The target is a DUF6922 domain-containing protein from Cyclobacteriaceae.

Target sequence: MLNKLSNRLFWDVNPQSLDAEKDIAFIIARVVERGTLEEWKLIVAEYGIAKIVRVAKELKSLDIKAANFLAQISDTPITEFKCYNIKQSNPRHWIY

Starting minibinder sequence: MNFFKKFLKKLVPEKRIEMFFVLLKFARGSPDAVEELVDLLKEIGKDPKKYGVTKEDLIEVVEQIKKVFKLTEEEYQRAMKAVQ

The two are predicted to dock like this:
Amino acid sequence: MLNKLSNRLFWDVNPQSLDAEKDIAFIIARVVERGTLEEWKLIVAEYGIAKIVRVAKELKSLDIKAANFLAQISDTPITEFKCYNIKQSNPRHWIY
Amino acid sequence: MNFFKKFLKKLVPEKRIEMFFVLLKFARGSPDAVEELVDLLKEIGKDPKKYGVTKEDLIEVVEQIKKVFKLTEEEYQRAMKAVQ
């Protein structure tokens, strides 16, 4: 799985140093925020949507559009995402 | 409420998630979003009925993506060719 992810996603590390389980939060955040559709499919195959969402809910700095995507596909309230609770001062008008 | 939400509800679950991911990329200005849209439209367009949509639904979503995300004429023509 990791060797199929783009070096572009991991400009700040050696991709060979990444561990799919130890670095799961880092990998999920990068793919959901910056990955290709193919890379999204790779992490879904590796982790499953439920695990992706469970990990992503604990991320404080996750992009809010990415969090909304994850919330919508899993029927999870956006209020369960830590990144939303930090940034909830203004409603978004573009929400899909 | 919006057109995209209604369109996504028509797609079978696997393609709904994929199209939603591509729309997310458009919303944040990802430069590869158009190419991924084209590839996804080619796959769905081979047999739209299999994926819960009509060819007309696909044409309409391309029109809405052009309008909302301000596709160039070249990008629009690439997407429209993929649905036909």
């Amino acid at each position: 799985m990791l060797n199929k992810l783009s070096n572009r996603l991991f400009w700040d590390v050696n991709p060979q140093s990444l561990d799919a389980e130890k670095d799961i939060a880092f990998i999920i955040a990068r793919v959901v925020e910056r990955g290709t559709l193919e890379e999204w499919k790779l992490i879904v195959a590796e982790y499953g949507i439920a695990k992706i969402v469970r990990v992503a809910k604990e991320l404080k700095s996750l992009d809010i559009k990415a969090a909304n995507f994850l919330a919508q596909i899993s029927d999870t309230p956006i209020t369960e995402f830590k990144c939303y609770n930090i940034k909830q001062s203004n409603p978004r008008h573009w929400i899909y | 409420m919006n057109f995209f939400k209604k369109f996504l509800k028509k797609l079978v679950p696997e393609k709904r998630i994929e199209m939603f991911f591509v729309l997310l990329k458009f919303a944040r200005g990802s430069p590869d979003a158009v190419e991924e849209l084209v590839d996804l439209l080619k796959e769905i367009g081979k047999d739209p009925k299999k994926y819960g949509v009509t060819k007309e639904d696909l044409i309409e979503v391309v029109e809405q993506i052009k309008k909302v995300f301000k596709l160039t004429e070249e990008e629009y023509q690439r997407a429209m060719k993929a649905v036909q």

All structures and binding effects described here are computed predictions, and none has been measured in an experiment.

Is E18->R good or bad for binding? In the starting design, which is the first baseline, E18 on the binder's helix 2 rests against target L37 and K41 and forms a salt bridge with that lysine.

Very bad, according to the prediction, so E18 stays. The variant has no reliably modelled position on the target. A likely reason is that arginine puts a positive charge beside target K41, turning attraction into repulsion.

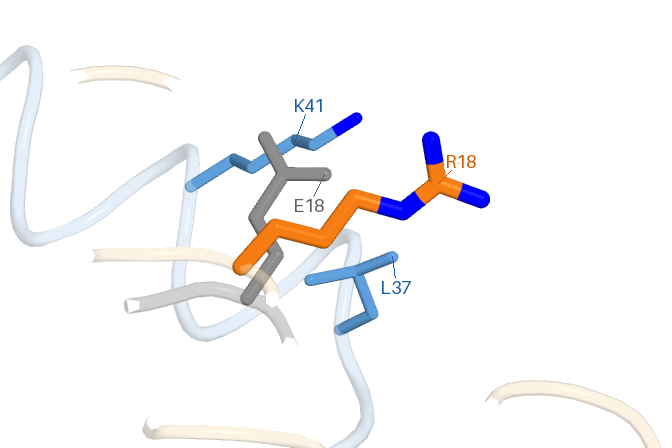
E18->R beside target L37 and K41, with the old side chain in gray, the new one in orange and target residues in blue. In every panel, a dashed line is a polar contact in that particular model; the text counts only contacts that most of the models share.

How does A27->F affect affinity for the target? Binder A27, on helix 2, makes a hydrogen bond through its backbone to target K65.

Predicted affinity decreases, and the baseline is unchanged. The phenylalanine only grazes K65, and the hydrogen bond is gone. Binder I17 gains contact with target F69, but binder L24 loses target K65 and A66, which suggests that the bulky ring disturbs the fit of this end of the helix.

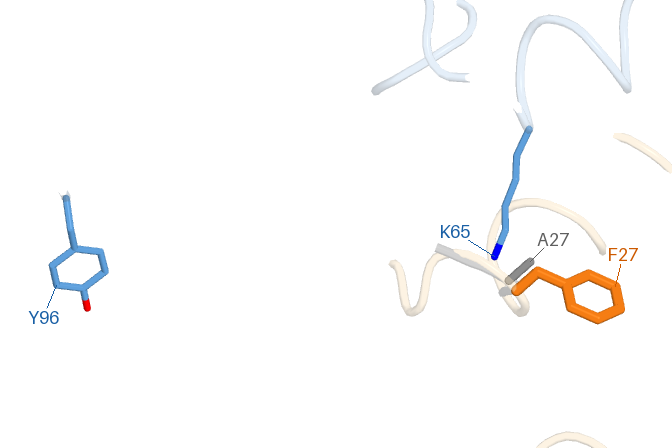
A27->F with target K65 and Y96.

After M1->N, does the binder attach better than before? M1 lies in a loop at the start of the binder and has no lasting contact with the target.

Yes, it is predicted to attach better, and M1->N joins the baseline. The asparagine has no lasting target contact either, and the only change elsewhere is that binder L24 loses touch with target A66. The contacts do not explain this gain.

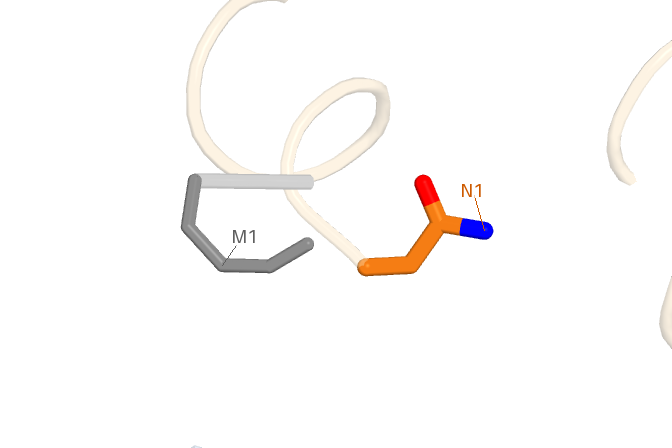
M1->N, with the old binder laid onto the new pose and no target residue near enough to be drawn.

What happens to binding in the I17->R variant? I17, on the binder's helix 2, sits against the hydrophobic target residues W40 and I73.

It is predicted to go up, and the substitution is carried forward. R17 lies against target I49 and I73, and binder V22 now meets target L37, although binder E18 loses its salt bridge to target K41. Arginine's long carbon stem can cover a hydrophobic surface while its charged tip stays in water. The gain may come from a small resettling of the helix more than from the charge.

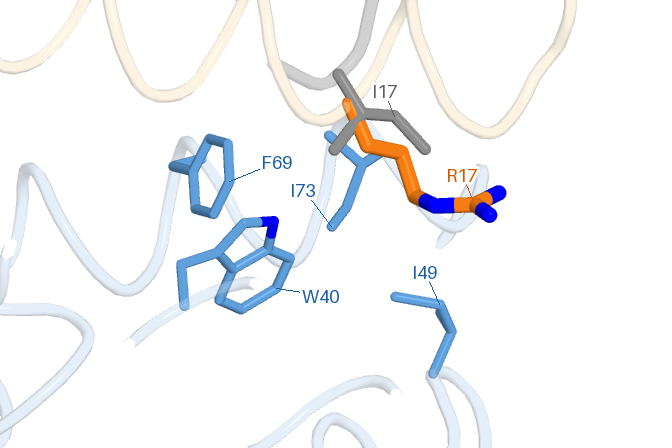
I17->R among target W40, I49, F69 and I73.

Is E36->F good or bad for binding? Binder E36, on helix 3, touches target T36 and L37 and accepts a hydrogen bond from the backbone of L37.

Bad, in the prediction, so E36 is kept. The ring touches the same residues but cannot make the hydrogen bond, which probably contributes to the decline. Contacts also shift elsewhere. Binder E18 regains its salt bridge, binder L24 regains target A66, binder F21 loses target G35, and binder K25 replaces binder R28 in bonding to the backbone of target V32.

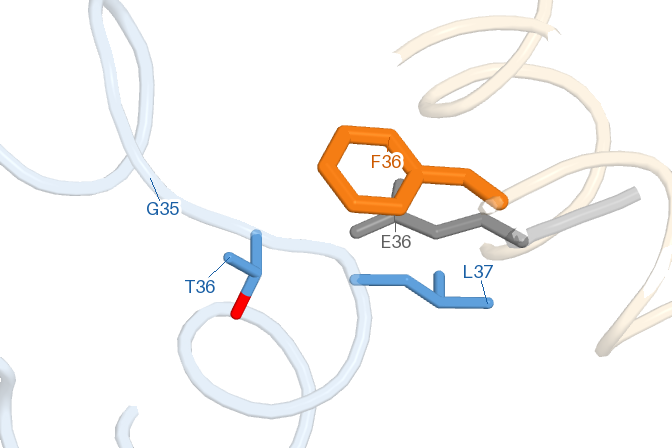
E36->F next to target G35, T36 and L37.

What effect does D32->Y have on affinity? D32, on the binder's helix 3, only brushes target T36.

Computed affinity decreases, and the baseline stands. The tyrosine reaches target R8, while the hydrogen bond to the backbone of target V32 again passes from binder R28 to binder K25. Making room for the ring may nudge the binder into a less favorable position, so an added contact need not be a benefit.

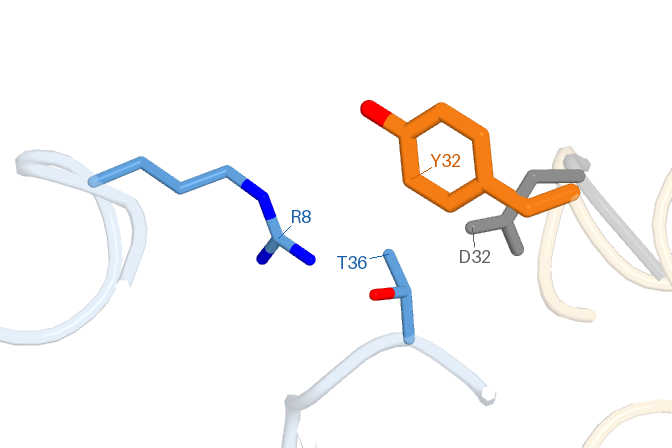
D32->Y with target R8 and T36.

Does the binder attach better after F21->M? Binder F21, in the middle of helix 2, nestles among target G35, T36, L37, W40 and F69.

No, it is predicted to attach far less well, and F21 stays. No dependable bound arrangement emerges, so there are no new contacts to inspect. Methionine is hydrophobic, but its slim, flexible chain probably cannot replace a broad, rigid ring against the target's aromatic W40 and F69.

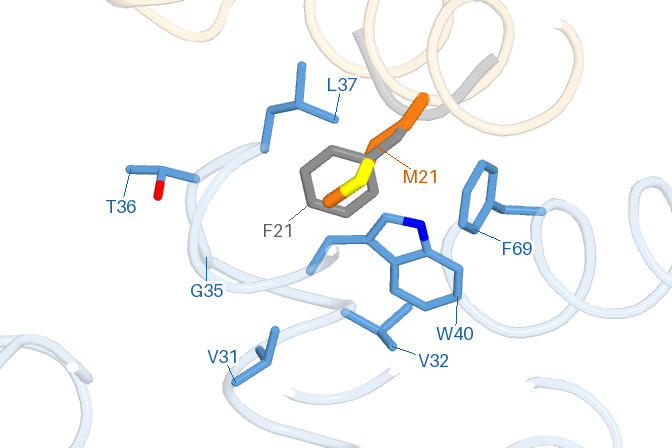
F21->M surrounded by target V31, V32, G35, T36, L37, W40 and F69.

What happens to binding in the E36->R variant? In the baseline, binder E36 still lies against target T36 and L37, hydrogen bonded to the L37 backbone.

It is predicted to fall sharply, and the substitution is dropped. The binder can no longer be placed on the target with any certainty. A backbone NH group needs an acceptor, which glutamate supplies and arginine's side chain does not. The reversed charge may explain why this variant fares even worse than the one with phenylalanine.

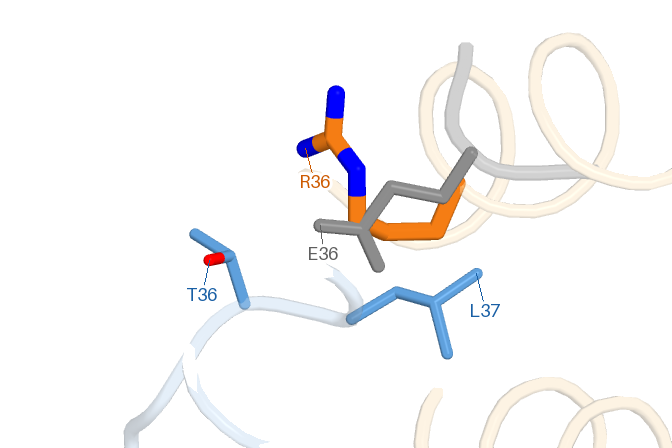
E36->R beside target T36 and L37.

Is F20->G good or bad for binding? F20, on the binder's helix 2, lays its ring against target F69, Q72 and I73.

Good, by the prediction, and F20->G enters the baseline alongside M1->N and I17->R. Glycine hardly reaches target F69, but contacts appear elsewhere. Binder K9 forms a salt bridge with target D75, the backbone of binder R17 hydrogen bonds to target W40, and binder F21 extends its contact to target V32. Glycine usually costs a helix some stability, but here removing the ring seems to let the surrounding residues settle closer to the target.

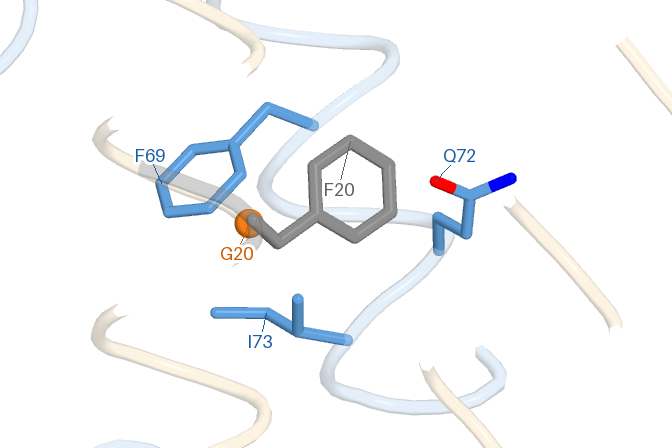
F20->G facing target F69, Q72 and I73.

How does D32->G affect affinity? Binder D32, on helix 3, has just a glancing contact with target T36.

There is no discernible effect on predicted affinity, so the baseline keeps D32. Glycine makes no persistent contact with the target. The aspartate appears to contribute little, which suggests that the earlier decline with tyrosine comes from adding the ring and not from removing the acid.

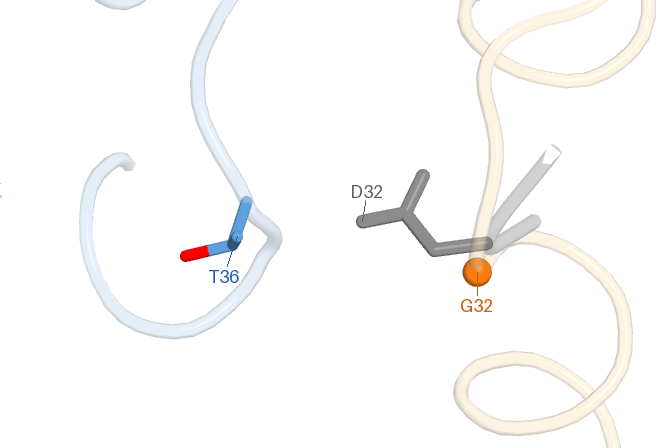
D32->G near target T36.

After K5->L, does the binder hold the target better than before? K5, on the binder's helix 1, leans against target Q72.

No, it is expected to hold about as before, and K5 remains. Leucine rests on Q72 as well. Both side chains offer a stretch of hydrocarbon, so this contact probably does not depend on the lysine's charge.

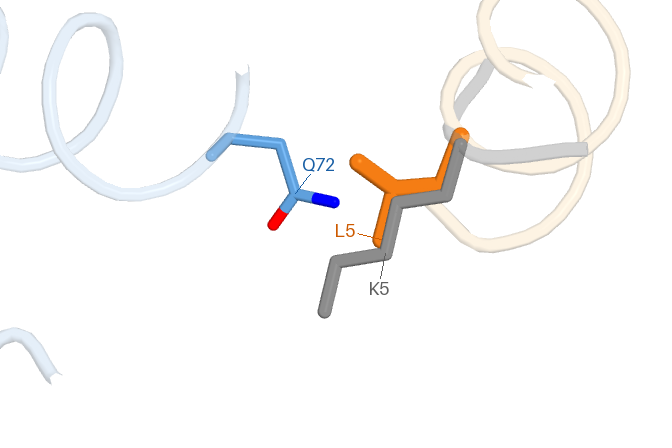
K5->L beside target Q72.

What happens to binding in the A27->Q variant? In the current baseline, binder A27 on helix 2 only skims target K65.

It is predicted to stay put, and A27 is retained. Glutamine touches K65 just as lightly. A flexible polar side chain can presumably turn toward water, avoiding the disturbance seen with phenylalanine while adding nothing useful.

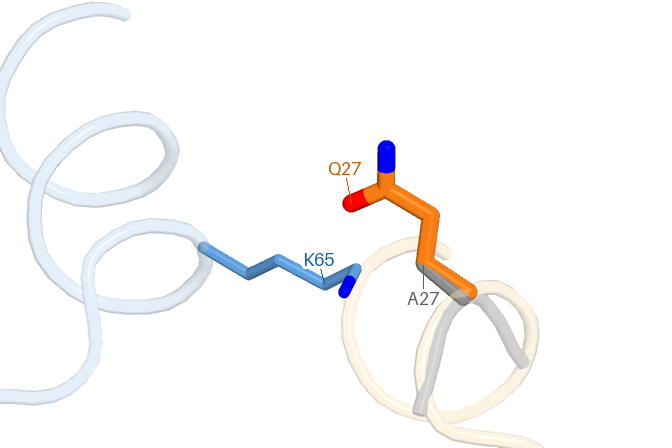
A27->Q beside target K65.

Is F21->I good or bad for binding? Binder F21 now contacts target V32 as well as G35, T36, L37, W40 and F69.

Very bad, as computed, and the baseline keeps F21. The variant finds no convincing place on the target. Isoleucine is shorter than phenylalanine and branches close to the backbone, so it probably cannot fill the same space. As with methionine, being hydrophobic does not seem to be enough.

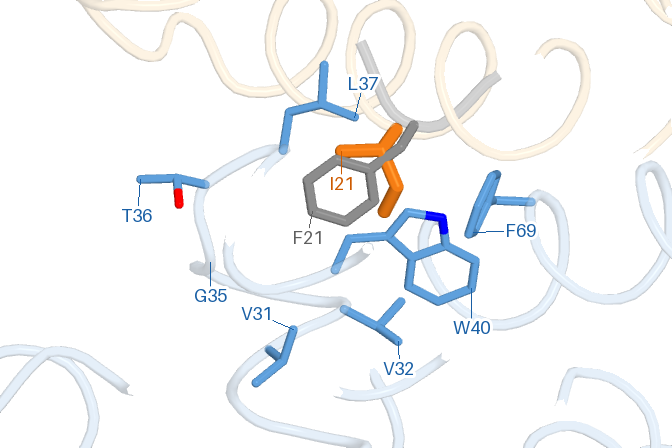
F21->I among target V31, V32, G35, T36, L37, W40 and F69.

What effect does E18->D have on affinity? Binder E18, on helix 2, touches target L37 and K41, though without a salt bridge in this baseline.

Modelled affinity shows no clear change, and E18 stays. Aspartate keeps the same contacts despite being shorter by a carbon. Set beside the arginine variant, this suggests that avoiding a positive charge near target K41 matters more than the exact length of the acid.

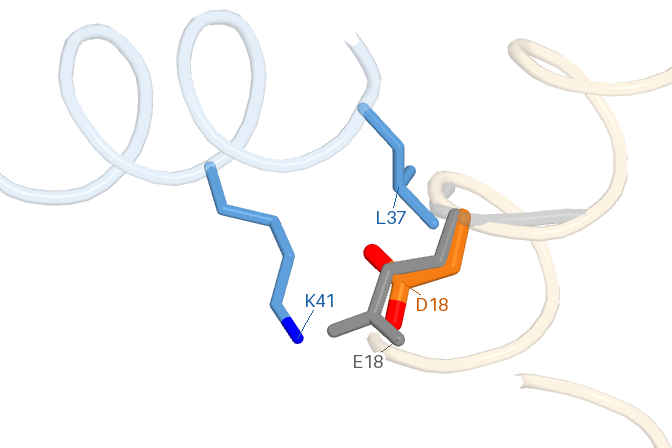
E18->D with target L37 and K41.

Does the binder attach better after R17->A? Binder R17, on helix 2, lies along target I49 and I73, and its backbone hydrogen bonds to target W40.

No, predicted attachment is about the same, so R17 is kept. Alanine preserves the backbone bond and touches target W40 and I49, while binder R16 takes over the contact with target I73. With that neighbor filling in, the long side chain appears dispensable in this baseline.

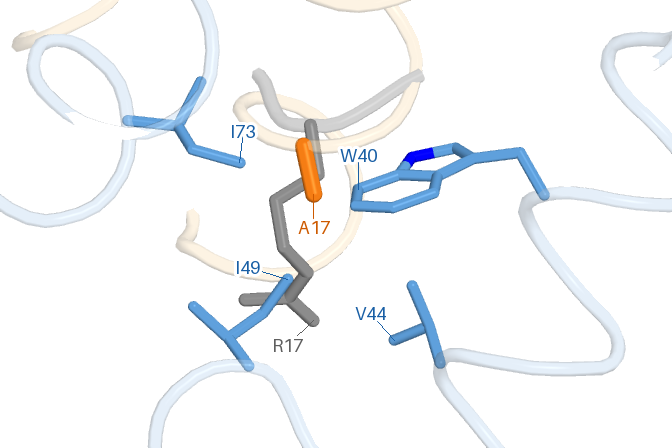
R17->A with target W40, V44, I49 and I73.

What happens to binding in the F21->R variant? The ring of binder F21 occupies the largely hydrophobic pocket lined by target V32, G35, T36, L37, W40 and F69.

It is predicted to drop steeply, and F21 is retained. The modelled complex is too uncertain for its contacts to be read. Arginine probably loses the close fit of the ring and also pays for drawing a charge out of water into nonpolar surroundings.

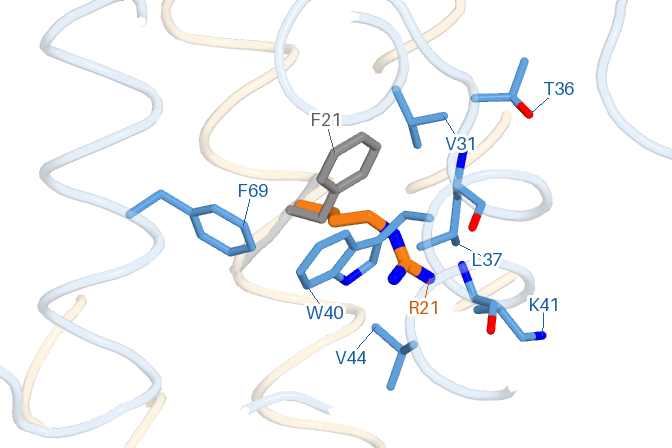
F21->R laid onto the earlier design's pose, with target V31, T36, L37, W40, K41, V44 and F69.

Is R17->L good or bad for binding? Binder R17 meets target I49 and I73 and bonds through its backbone to target W40.

Neither good nor bad, in the prediction, and the baseline is unchanged. Leucine reproduces both the packing and the backbone bond. Together with the alanine variant, this implies that position 17 needs no positive charge once the binder carries G20.

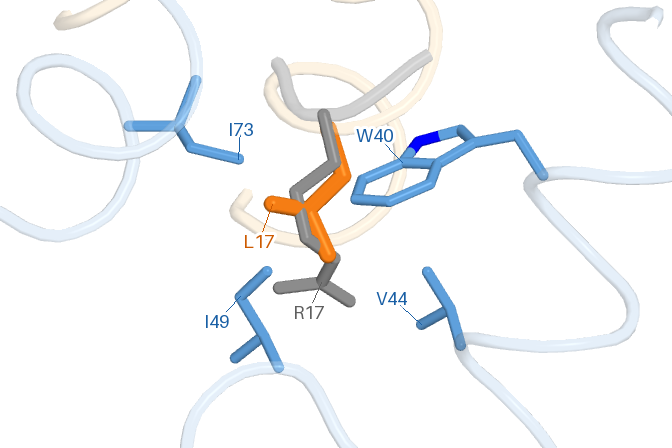
R17->L with target W40, V44, I49 and I73.

The best design overall carries M1->N, I17->R and F20->G. It is predicted to bind far better than the starting design, and its interface is modelled with confidence.

Final sequence: NNFFKKFLKKLVPEKRREMGFVLLKFARGSPDAVEELVDLLKEIGKDPKKYGVTKEDLIEVVEQIKKVFKLTEEEYQRAMKAVQ

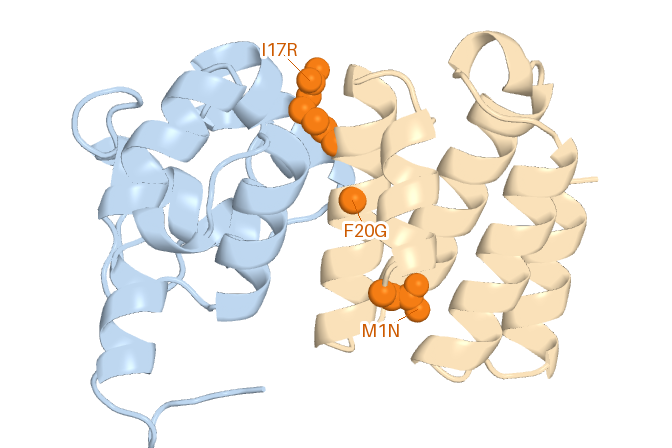
The whole final complex, with the target in pale blue, the binder in pale orange and the side chains that differ from the start as orange spheres.

For this target, the predictions favor a binder that presents helix 2 with phenylalanine at position 21, seated in the pocket around target L37, W40 and F69. They also favor glutamate at binder position 36, probably as an acceptor for the backbone of target L37, and an acid of either length at position 18, beside target K41. Around these, binder V22 and L24 add hydrophobic contact, binder K25 and R28 bond to the target backbone at V32, E33 and G35, and binder K9 pairs with target D75, although no variant tests these residues directly.

At binder position 20, the predictions prefer glycine to phenylalanine, apparently because it allows a closer fit. With that glycine present, position 17 accepts arginine, alanine or leucine about equally. Asparagine is favored over methionine at position 1 for no evident structural reason, while leucine at 5, glutamine at 27 and glycine at 32 make little difference. The changes to the binder that the predictions advise against are bulky rings at 27 or 32, phenylalanine at 36 and, most strongly, arginine at 18 or 36 or the loss of the ring at 21, even to another hydrophobic side chain.